How does a binder grip a surface where greasy side chains lie among charged ones? It has to cover the hydrocarbon while leaving each charge a partner or access to water. The target here, a toxin from Pseudomonadota, poses that problem across a site built from helices, strands and loops.

Target sequence: MPASKRLRISGPARTDLAAIGKYTEREWGADQKRKYLDCIRQCLKSLAQNPALGMHRDDIDQGLKSHPVERHMIFYRESVNEIVIVRILHQSMDVEVNGARS

Starting nanobody: QVQLVESGGGSVQAGGSLRLSCAASGTTSRIKSLGWFRQAPGKEREGVAALSTPFGTEYYADSVKGRFTVSLDNAKNTVYLQMNSLKPEDTALYYCAALERVTLRLFDASAYKYWGQGTQVTVSA

The predicted pose of the binder on its target:
């Protein structure tokens, strides 16, 4: 059984999580906020256990991976010792594509 | 096409405050990412604050968190950077930058397409 990699959440991703929580609580209340954030956190743990679950997103940035959770997309990088959560954005957002390596 | 013009720079004693403005014109309705950058003499340009749509979420570099506040006035198409508790190490040429798409690389200058000419901030001890 492979050991889970260390899960690190970047500053911007922590800000993203806070914004998601605030919006969810405002729209649907504290219970839904708790459930939705728990769902995201469980997904982050799963990615730390198996970083290969994500899709390669070198079209956005070299070495980047993405994985959906509910109505959001988790963007992360895998290294030898850890996975780093880069951003957690709503699936509808038009994320900049670097034109691959052009 | 987007044009950006910074203003509000100047000289101030340590502990003081300044507010920078970045006036945007052109196809500004398409802007999805906004950032403030600074470059001190002999150093690389670094991101200090960013705004992203649709919710106007504010992002800050650790070195300025709690001291700087970024905001947007949609009616004036102007982005502000309120700088409080200024330190000599905040001395730099400050730039605003924009992109028509959401960027994951908030504080990476190479991610942004449109740039202003910069405004100088000087903080004396």
């Amino acid at each position: 059984m492979p050991a889970s990699k260390r899960l690190r959440i970047s500053g911007p991703a922590r800000t993203d999580l806070a914004a998601i929580g605030k919006y969810t609580e405002r729209e649907w209340g504290a219970d839904q906020k708790r459930k939705y954030l728990d769902c995201i956190r469980q997904c982050l743990k799963s990615l730390a256990q198996n970083p290969a679950l994500g899709m390669h997103r070198d079209d956005i940035d070299q070495g980047l991976k993405s994985h959906p959770v509910e109505r959001h997309m988790i963007f992360y990088r895998e290294s030898v010792n850890e996975i780093v959560i880069v951003r957690i954005l709503h699936q509808s957002m038009d994320v900049e594509v670097n034109g691959a390596r052009s | 096409q987007v044009q950006l013009v910074e203003s509000g720079g100047g000289s101030v004693q340590a502990g003081g405050s300044l507010r920078l403005s970045c006036a945007a014109s052109g196809t500004t309705s398409r802007i999805k990412s906004l950032g403030w950058f600074r470059q001190a003499p002999g150093k690389e340009r670094e991101g200090v604050a960013a705004l992203s749509t649709p919710f106007g979420t504010e992002y800050y570099a650790d070195s300025v968190k709690g001291r700087f506040t970024v905001s947007l006035d949609n009616a004036k198409n102007t982005v502000y950077l309120q700088m409080n508790s200024l330190k000599p190490e905040d001395t730099a040429l400050y730039y605003c930058a924009a992109l028509e798409r959401v960027t994951l690389r908030l504080f990476d200058a190479s991610a942004y397409k449109y740039w202003g000419q910069g405004t100088q901030v000087t903080v004396s001890a």

Numbering runs sequentially along each chain, without an antibody scheme. Every structure and binding outcome here is computed rather than measured.

At the start, the binder's CDR2 loop rests Phe55 on target Met93 and Tyr59 against a target helix. Its CDR3 loop runs alongside target Asp94 to Glu96 and sets Leu104 against target Ile60 and Phe75. Each step modifies the incumbent, the best design so far, and substitutions carry forward only when the variant replaces it.

## Step 1: Positions 59 and 105

Problem: Does a variant with phenylalanine in place of Tyr59 and leucine in place of Arg105 outperform the incumbent?

Solution: No, it is predicted to underperform badly, with no reliable binding geometry. Tyr59 hydrogen-bonds to target Asp16 and Arg87, and Arg105 to target Asn98. Neither new side chain can make such bonds, so either loss could be responsible.

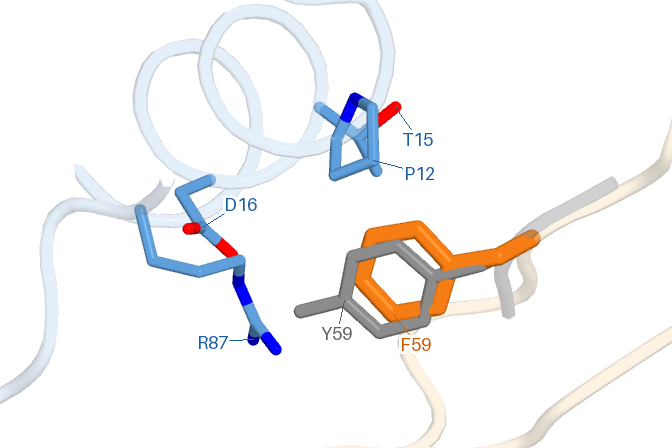
Phenylalanine (orange) in place of Tyr59 (gray), with target Pro12, Thr15, Asp16 and Arg87 in blue. These views use one predicted model apiece and draw its polar contacts as dashes; only those that persist from model to model count as bonds in the text.

## Step 2: Positions 33 and 101

Problem: How do alanine in place of Ser33 and lysine in place of Arg101 affect binding?

Solution: Predicted binding strength decreases. Lysine keeps the salt bridge to target Asp94, and position 33 has no steady contact either way. Binder Leu106 slips off target Pro12, but the contacts offer no clear culprit.

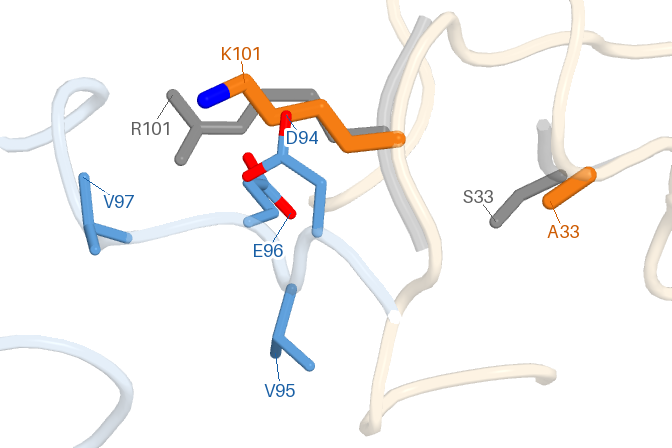
Lysine in place of Arg101 and alanine in place of Ser33, with target Asp94 to Val97.

## Step 3: Positions 54 and 59

Problem: What's the verdict on alanine in place of Pro54 and lysine in place of Tyr59?

Solution: Unfavourable, with far weaker predicted binding and no dependable placement. Pro54 only grazes target Met93, whereas Tyr59 lies against target Pro12, Thr15 and Arg87. Trading that ring for a positive charge near an arginine is the likelier cause.

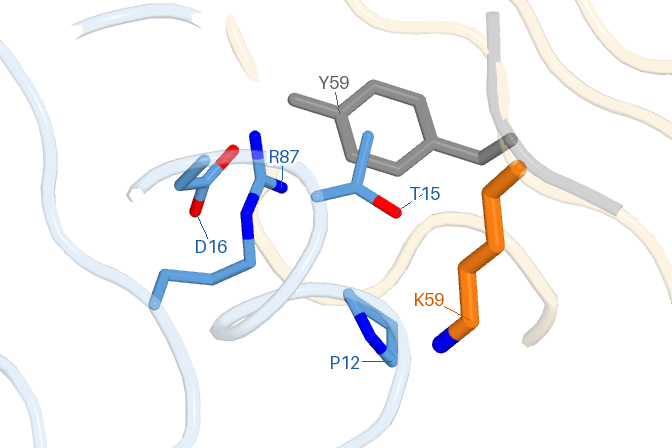
Lysine in place of Tyr59, overlaid on the earlier pose beside target Pro12, Asp16 and Arg87.

## Step 4: Position 102

Problem: Does lysine in place of Val102 help, hurt or make no difference?

Solution: It hurts greatly in the prediction, leaving no trustworthy complex. Val102 touches target Val95 and pairs its backbone with target Asp94 and Glu96. Valine favours an extended backbone, and a long, charged lysine probably fits this close pairing poorly.

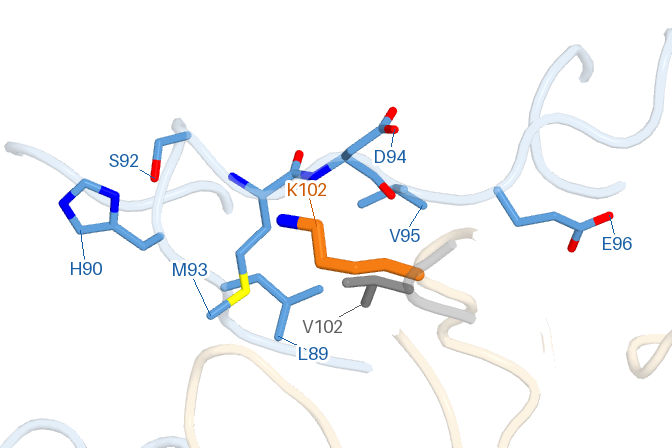
Lysine in place of Val102, overlaid on the earlier pose near target Leu89 and Met93 to Glu96.

## Step 5: Position 52

Problem: Does leucine in place of Ser52 beat the incumbent?

Solution: No, predicted performance is on par. Serine has no steady contact, and leucine merely brushes target Arg87 and Leu89. Nearby contacts appear, including binder Phe55 against target His90, but bring no net gain. Ser52 stays.

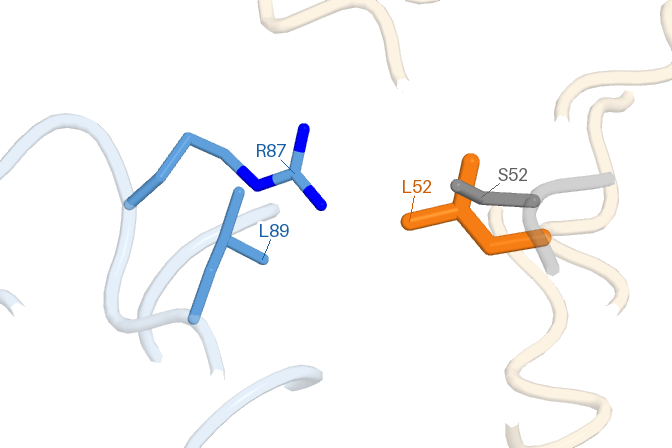
Leucine in place of Ser52, with target Arg87 and Leu89.

## Step 6: Positions 104 and 106

Problem: What is the impact of arginine in place of Leu104 and aspartate in place of Leu106?

Solution: Predicted binding strength falls sharply, and no convincing arrangement emerges. Leu104 nestles among target Ile60, Phe75, Arg87 and Val95, while Leu106 covers target Pro12 and Arg87. Burying charges against so much hydrocarbon is probably costly.

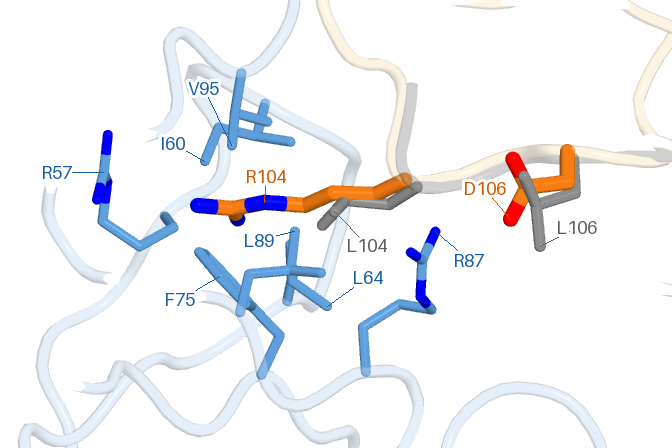
Arginine in place of Leu104 and aspartate in place of Leu106, overlaid on the earlier pose with target Ile60, Phe75 and Arg87.

## Step 7: Positions 100 and 101

Problem: What's the verdict on glycine in place of Glu100 and asparagine in place of Arg101?

Solution: Favourable: predicted binding improves, and both carry forward. Glu100 has no steady contact, but glycine pairs its backbone with target Ser102. Asparagine exchanges the salt bridge to target Asp94 for a hydrogen bond and also bonds to target Ser102. Binder Tyr112 gains a backbone hydrogen bond to target Arg101. Together, the smaller residues may let the target's tail approach.

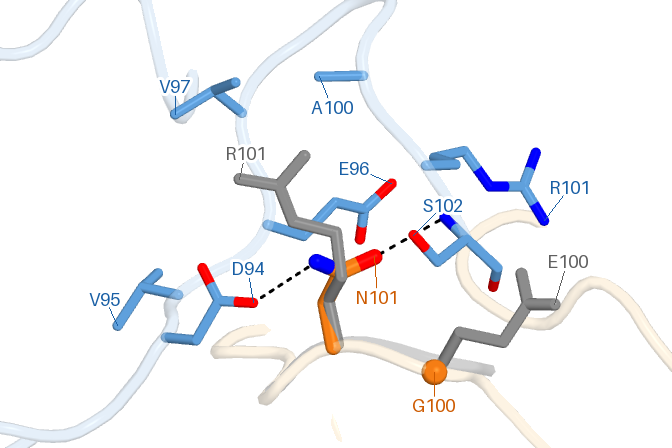
Glycine in place of Glu100 and asparagine in place of Arg101, with target Asp94, Glu96 and Ser102.

## Step 8: Positions 99 and 101

Problem: Are glycine in place of Leu99 and lysine in place of Asn101 helpful, harmful or neutral?

Solution: Very harmful to predicted binding. Glycine gives up leucine's packing against target Glu96 and Arg101. Lysine still touches target Asp94 but lacks asparagine's hydrogen bonds. Two consecutive glycines may also loosen the loop.

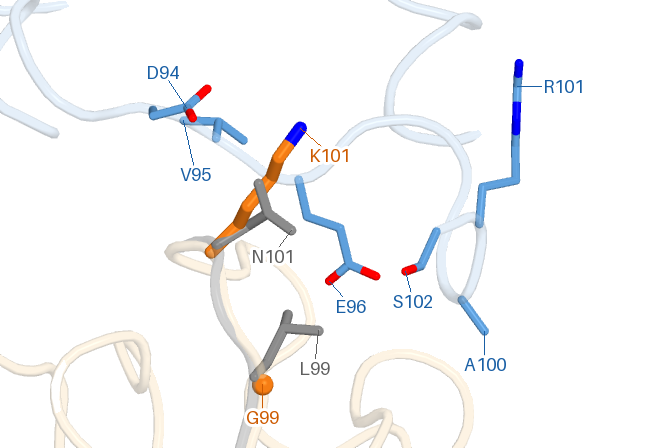
Glycine in place of Leu99 and lysine in place of Asn101, with target Asp94, Glu96 and Arg101.

## Step 9: Positions 101 and 113

Problem: Do isoleucine in place of Asn101 and arginine in place of Lys113 improve on the incumbent?

Solution: No, the variant is predicted to underperform. Isoleucine lies along target Asp94 to Glu96 but cannot replace asparagine's hydrogen bonds, and binder Leu99 loses target Glu96. Position 113 stays marginal, making isoleucine the likelier cause.

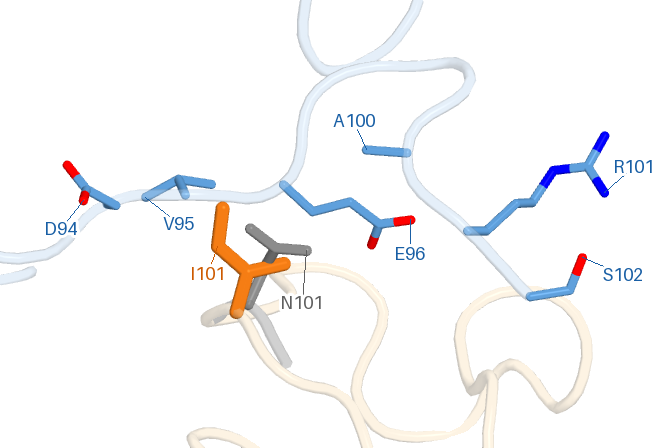
Isoleucine in place of Asn101, with target Asp94, Val95 and Glu96.

## Step 10: Positions 57 and 106

Problem: How does binding respond to methionine in place of Thr57 and glutamine in place of Leu106?

Solution: Its predicted strength drops steeply. Methionine turns glancing contacts into packing against target Asp16 and Ala19. Glutamine keeps target Pro12 and swaps packing against target Arg87 for a hydrogen bond. These contacts don't explain the drop, though stripping water from polar groups may contribute.

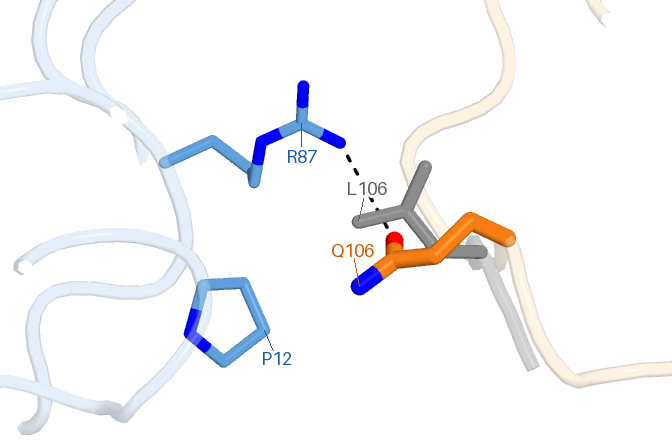
Glutamine in place of Leu106, with target Pro12 and Arg87.

## Step 11: Positions 30 and 103

Problem: What's the verdict on threonine in place of Arg30 and serine in place of Thr103?

Solution: Unfavourable, with weaker predicted binding. Position 30 has no steady contact, and serine keeps the backbone hydrogen bond to target Arg87. Neighbouring contacts shift, and the bonds to target Ser102 disappear, so threonine's branching may help shape the loop.

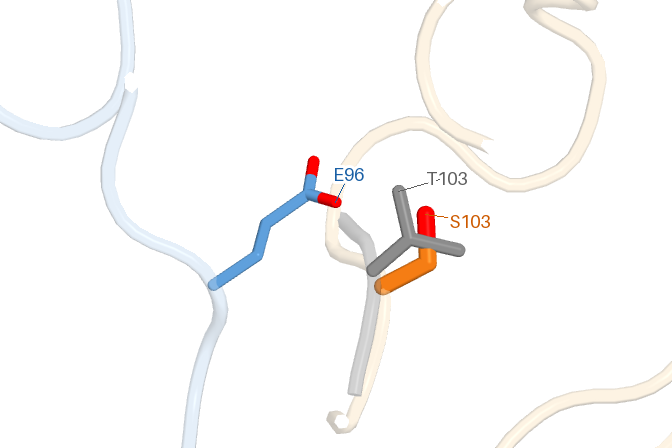
Serine in place of Thr103, with target Glu96.

## Step 12: Positions 103 and 114

Problem: Do phenylalanine in place of Thr103 and phenylalanine in place of Tyr114 help, hurt or change nothing?

Solution: They hurt predicted binding severely, leaving the binder's placement uncertain. Thr103 sits close enough for a backbone bond to target Arg87, so a ring may crowd it. Tyr114 only skims target Ser102, though its substitution could also matter.

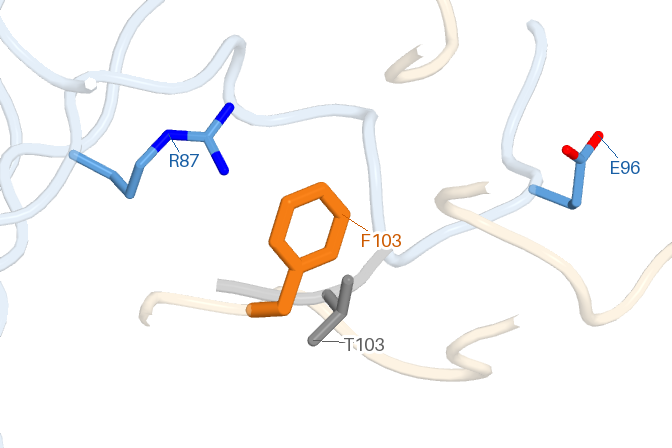
Phenylalanine in place of Thr103, with target Arg87 and Glu96.

## Step 13: Position 111

Problem: Does aspartate in place of Ala111 outperform the incumbent?

Solution: No, it underperforms in the prediction. Alanine's backbone hydrogen bond to target Arg101 vanishes, and aspartate finds no steady partner despite its opposite charge. Binder Asn101 changes partners and binder Arg105 gains a salt bridge to target Asp61, suggesting a wider rearrangement.

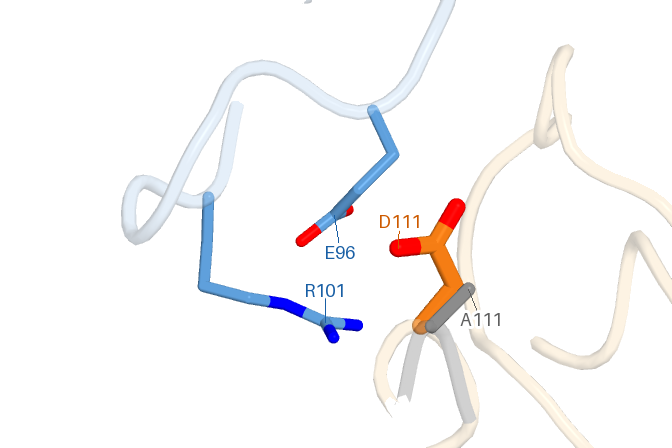
Aspartate in place of Ala111, with target Glu96 and Arg101.

## Step 14: Positions 55 and 104

Problem: What is the impact of tryptophan in place of Phe55 and threonine in place of Leu104?

Solution: Predicted binding strength increases, and both join the incumbent. The larger ring keeps target Met93 and reaches target Tyr23. Threonine retains target Ile60, Phe75 and Arg87, trading target Leu89 and Val95 for Leu64, while binder Val102 picks up Leu89. The bonds to target Ser102 go, so they appear dispensable. Better packing is plausible, but neither substitution can take sole credit.

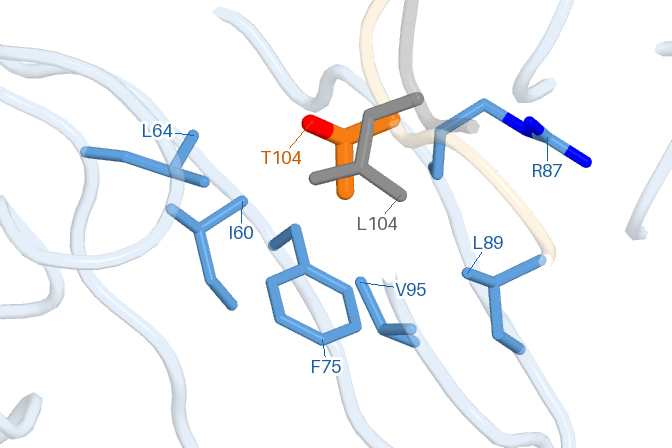
Threonine in place of Leu104, with target Ile60, Leu64, Phe75 and Arg87.

## Step 15: Position 54

Problem: What's the verdict on glutamate in place of Pro54?

Solution: Favourable: modelled binding improves, and glutamate is kept. Neither residue touches the target steadily, so contacts don't explain the gain. Releasing proline's backbone constraint might help neighbouring binder Trp55 settle.

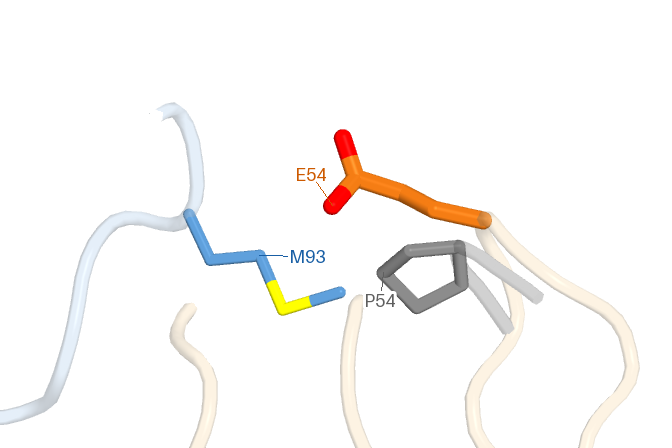
Glutamate in place of Pro54, with target Met93.

## Step 16: Position 106

Problem: Is tyrosine in place of Leu106 helpful, harmful or neutral?

Solution: Very harmful in the prediction, with no credible docking. Leucine fits against target Pro12 and Arg87, where a larger, rigid ring with a polar tip probably cannot sit comfortably.

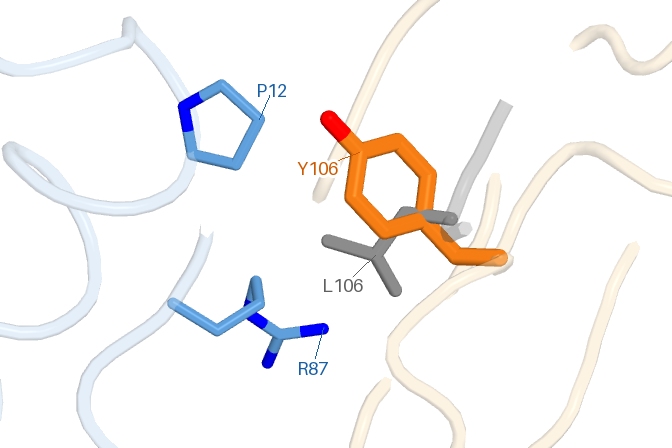
Tyrosine in place of Leu106, with target Pro12 and Arg87.

## Step 17: Position 102

Problem: Does phenylalanine in place of Val102 beat the incumbent?

Solution: No, it is predicted to fall far short. Backbone pairing with target Asp94 and Glu96 survives, but side-chain packing moves from target Leu89 and Met93 to Met93 and Asp94. Taken with the lysine result, this suggests that valine's compact shape matters.

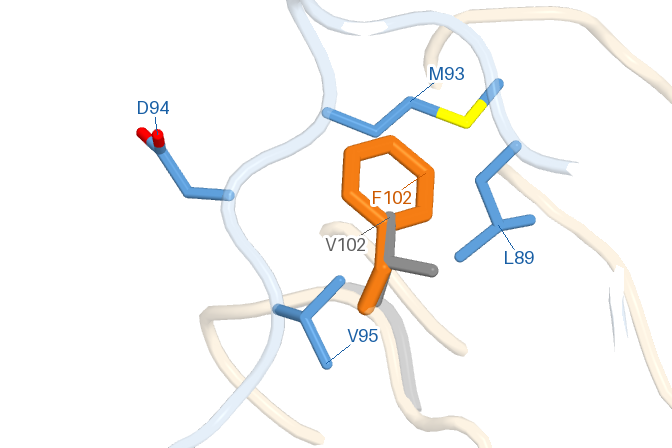
Phenylalanine in place of Val102, with target Leu89, Met93 and Asp94.

## Step 18: Positions 99 and 107

Problem: How do tyrosine in place of Leu99 and leucine in place of Phe107 affect binding?

Solution: Predicted strength decreases greatly, and the complex becomes uncertain. Leu99 rests on target Glu96, while Phe107 hardly reaches target Pro12. Tyrosine may fit poorly, or Phe107 may support the loop internally; this step cannot separate the two.

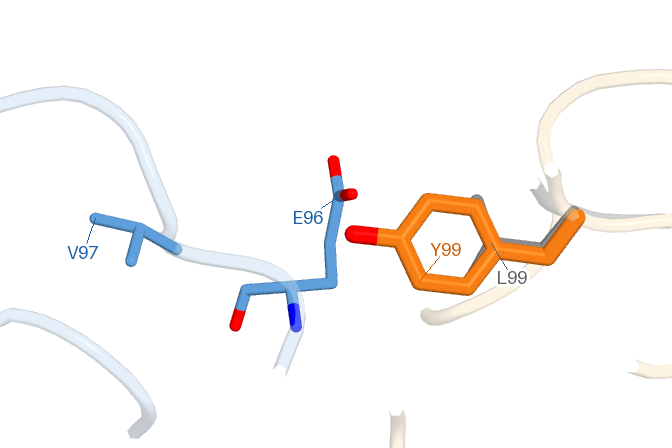
Tyrosine in place of Leu99, overlaid on the earlier pose with target Glu96 and Val97.

## What this target wants

The best design comes from step 15 and is predicted to bind far better than the start, with a confidently modelled interface. It carries Glu54, Trp55, Gly100, Asn101 and Thr104.

Final sequence: QVQLVESGGGSVQAGGSLRLSCAASGTTSRIKSLGWFRQAPGKEREGVAALSTEWGTEYYADSVKGRFTVSLDNAKNTVYLQMNSLKPEDTALYYCAALGNVTTRLFDASAYKYWGQGTQVTVSA

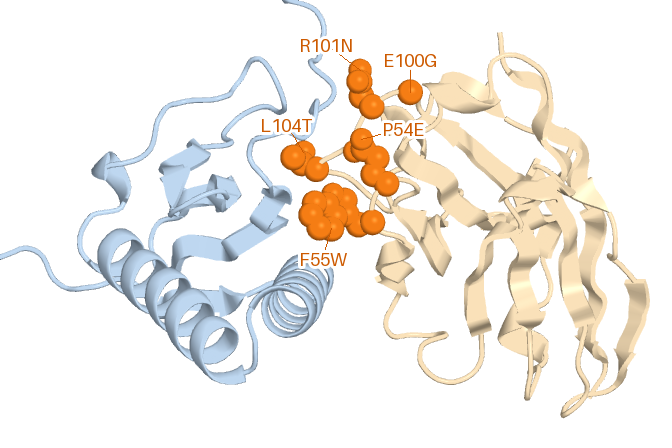
The final complex, with the target pale blue, the binder pale orange and side chains that differ from the start as orange spheres.

In CDR2, the predictions favour two aromatic anchors. Binder Tyr59 packs against target Pro12 and Thr15 while hydrogen-bonding to target Asp16 and Arg87, and binder Trp55 spreads across target Tyr23, His90 and Met93. Glutamate is preferred to proline at position 54.

In CDR3, they favour compact side chains: valine at 102, pairing its backbone with target Asp94 and Glu96, threonine at 103, and leucine at 106 against target Pro12 and Arg87. The patch around target Ile60 and Phe75 accepts leucine or threonine at binder position 104. Binder Leu99, Ala111 and the Gly100–Asn101 pair are worth keeping, as is Arg105, which ends up bonded to target Asp61 and Asn98.

The predictions disfavour rings at binder positions 102 and 106, lysine at 102 and aspartate at 111. Paired substitutions also caution, less directly, against replacing Tyr59, enlarging Thr103 or putting charges at 104 and 106. Extra contacts alone do not ensure better predicted binding, and fit appears to matter more.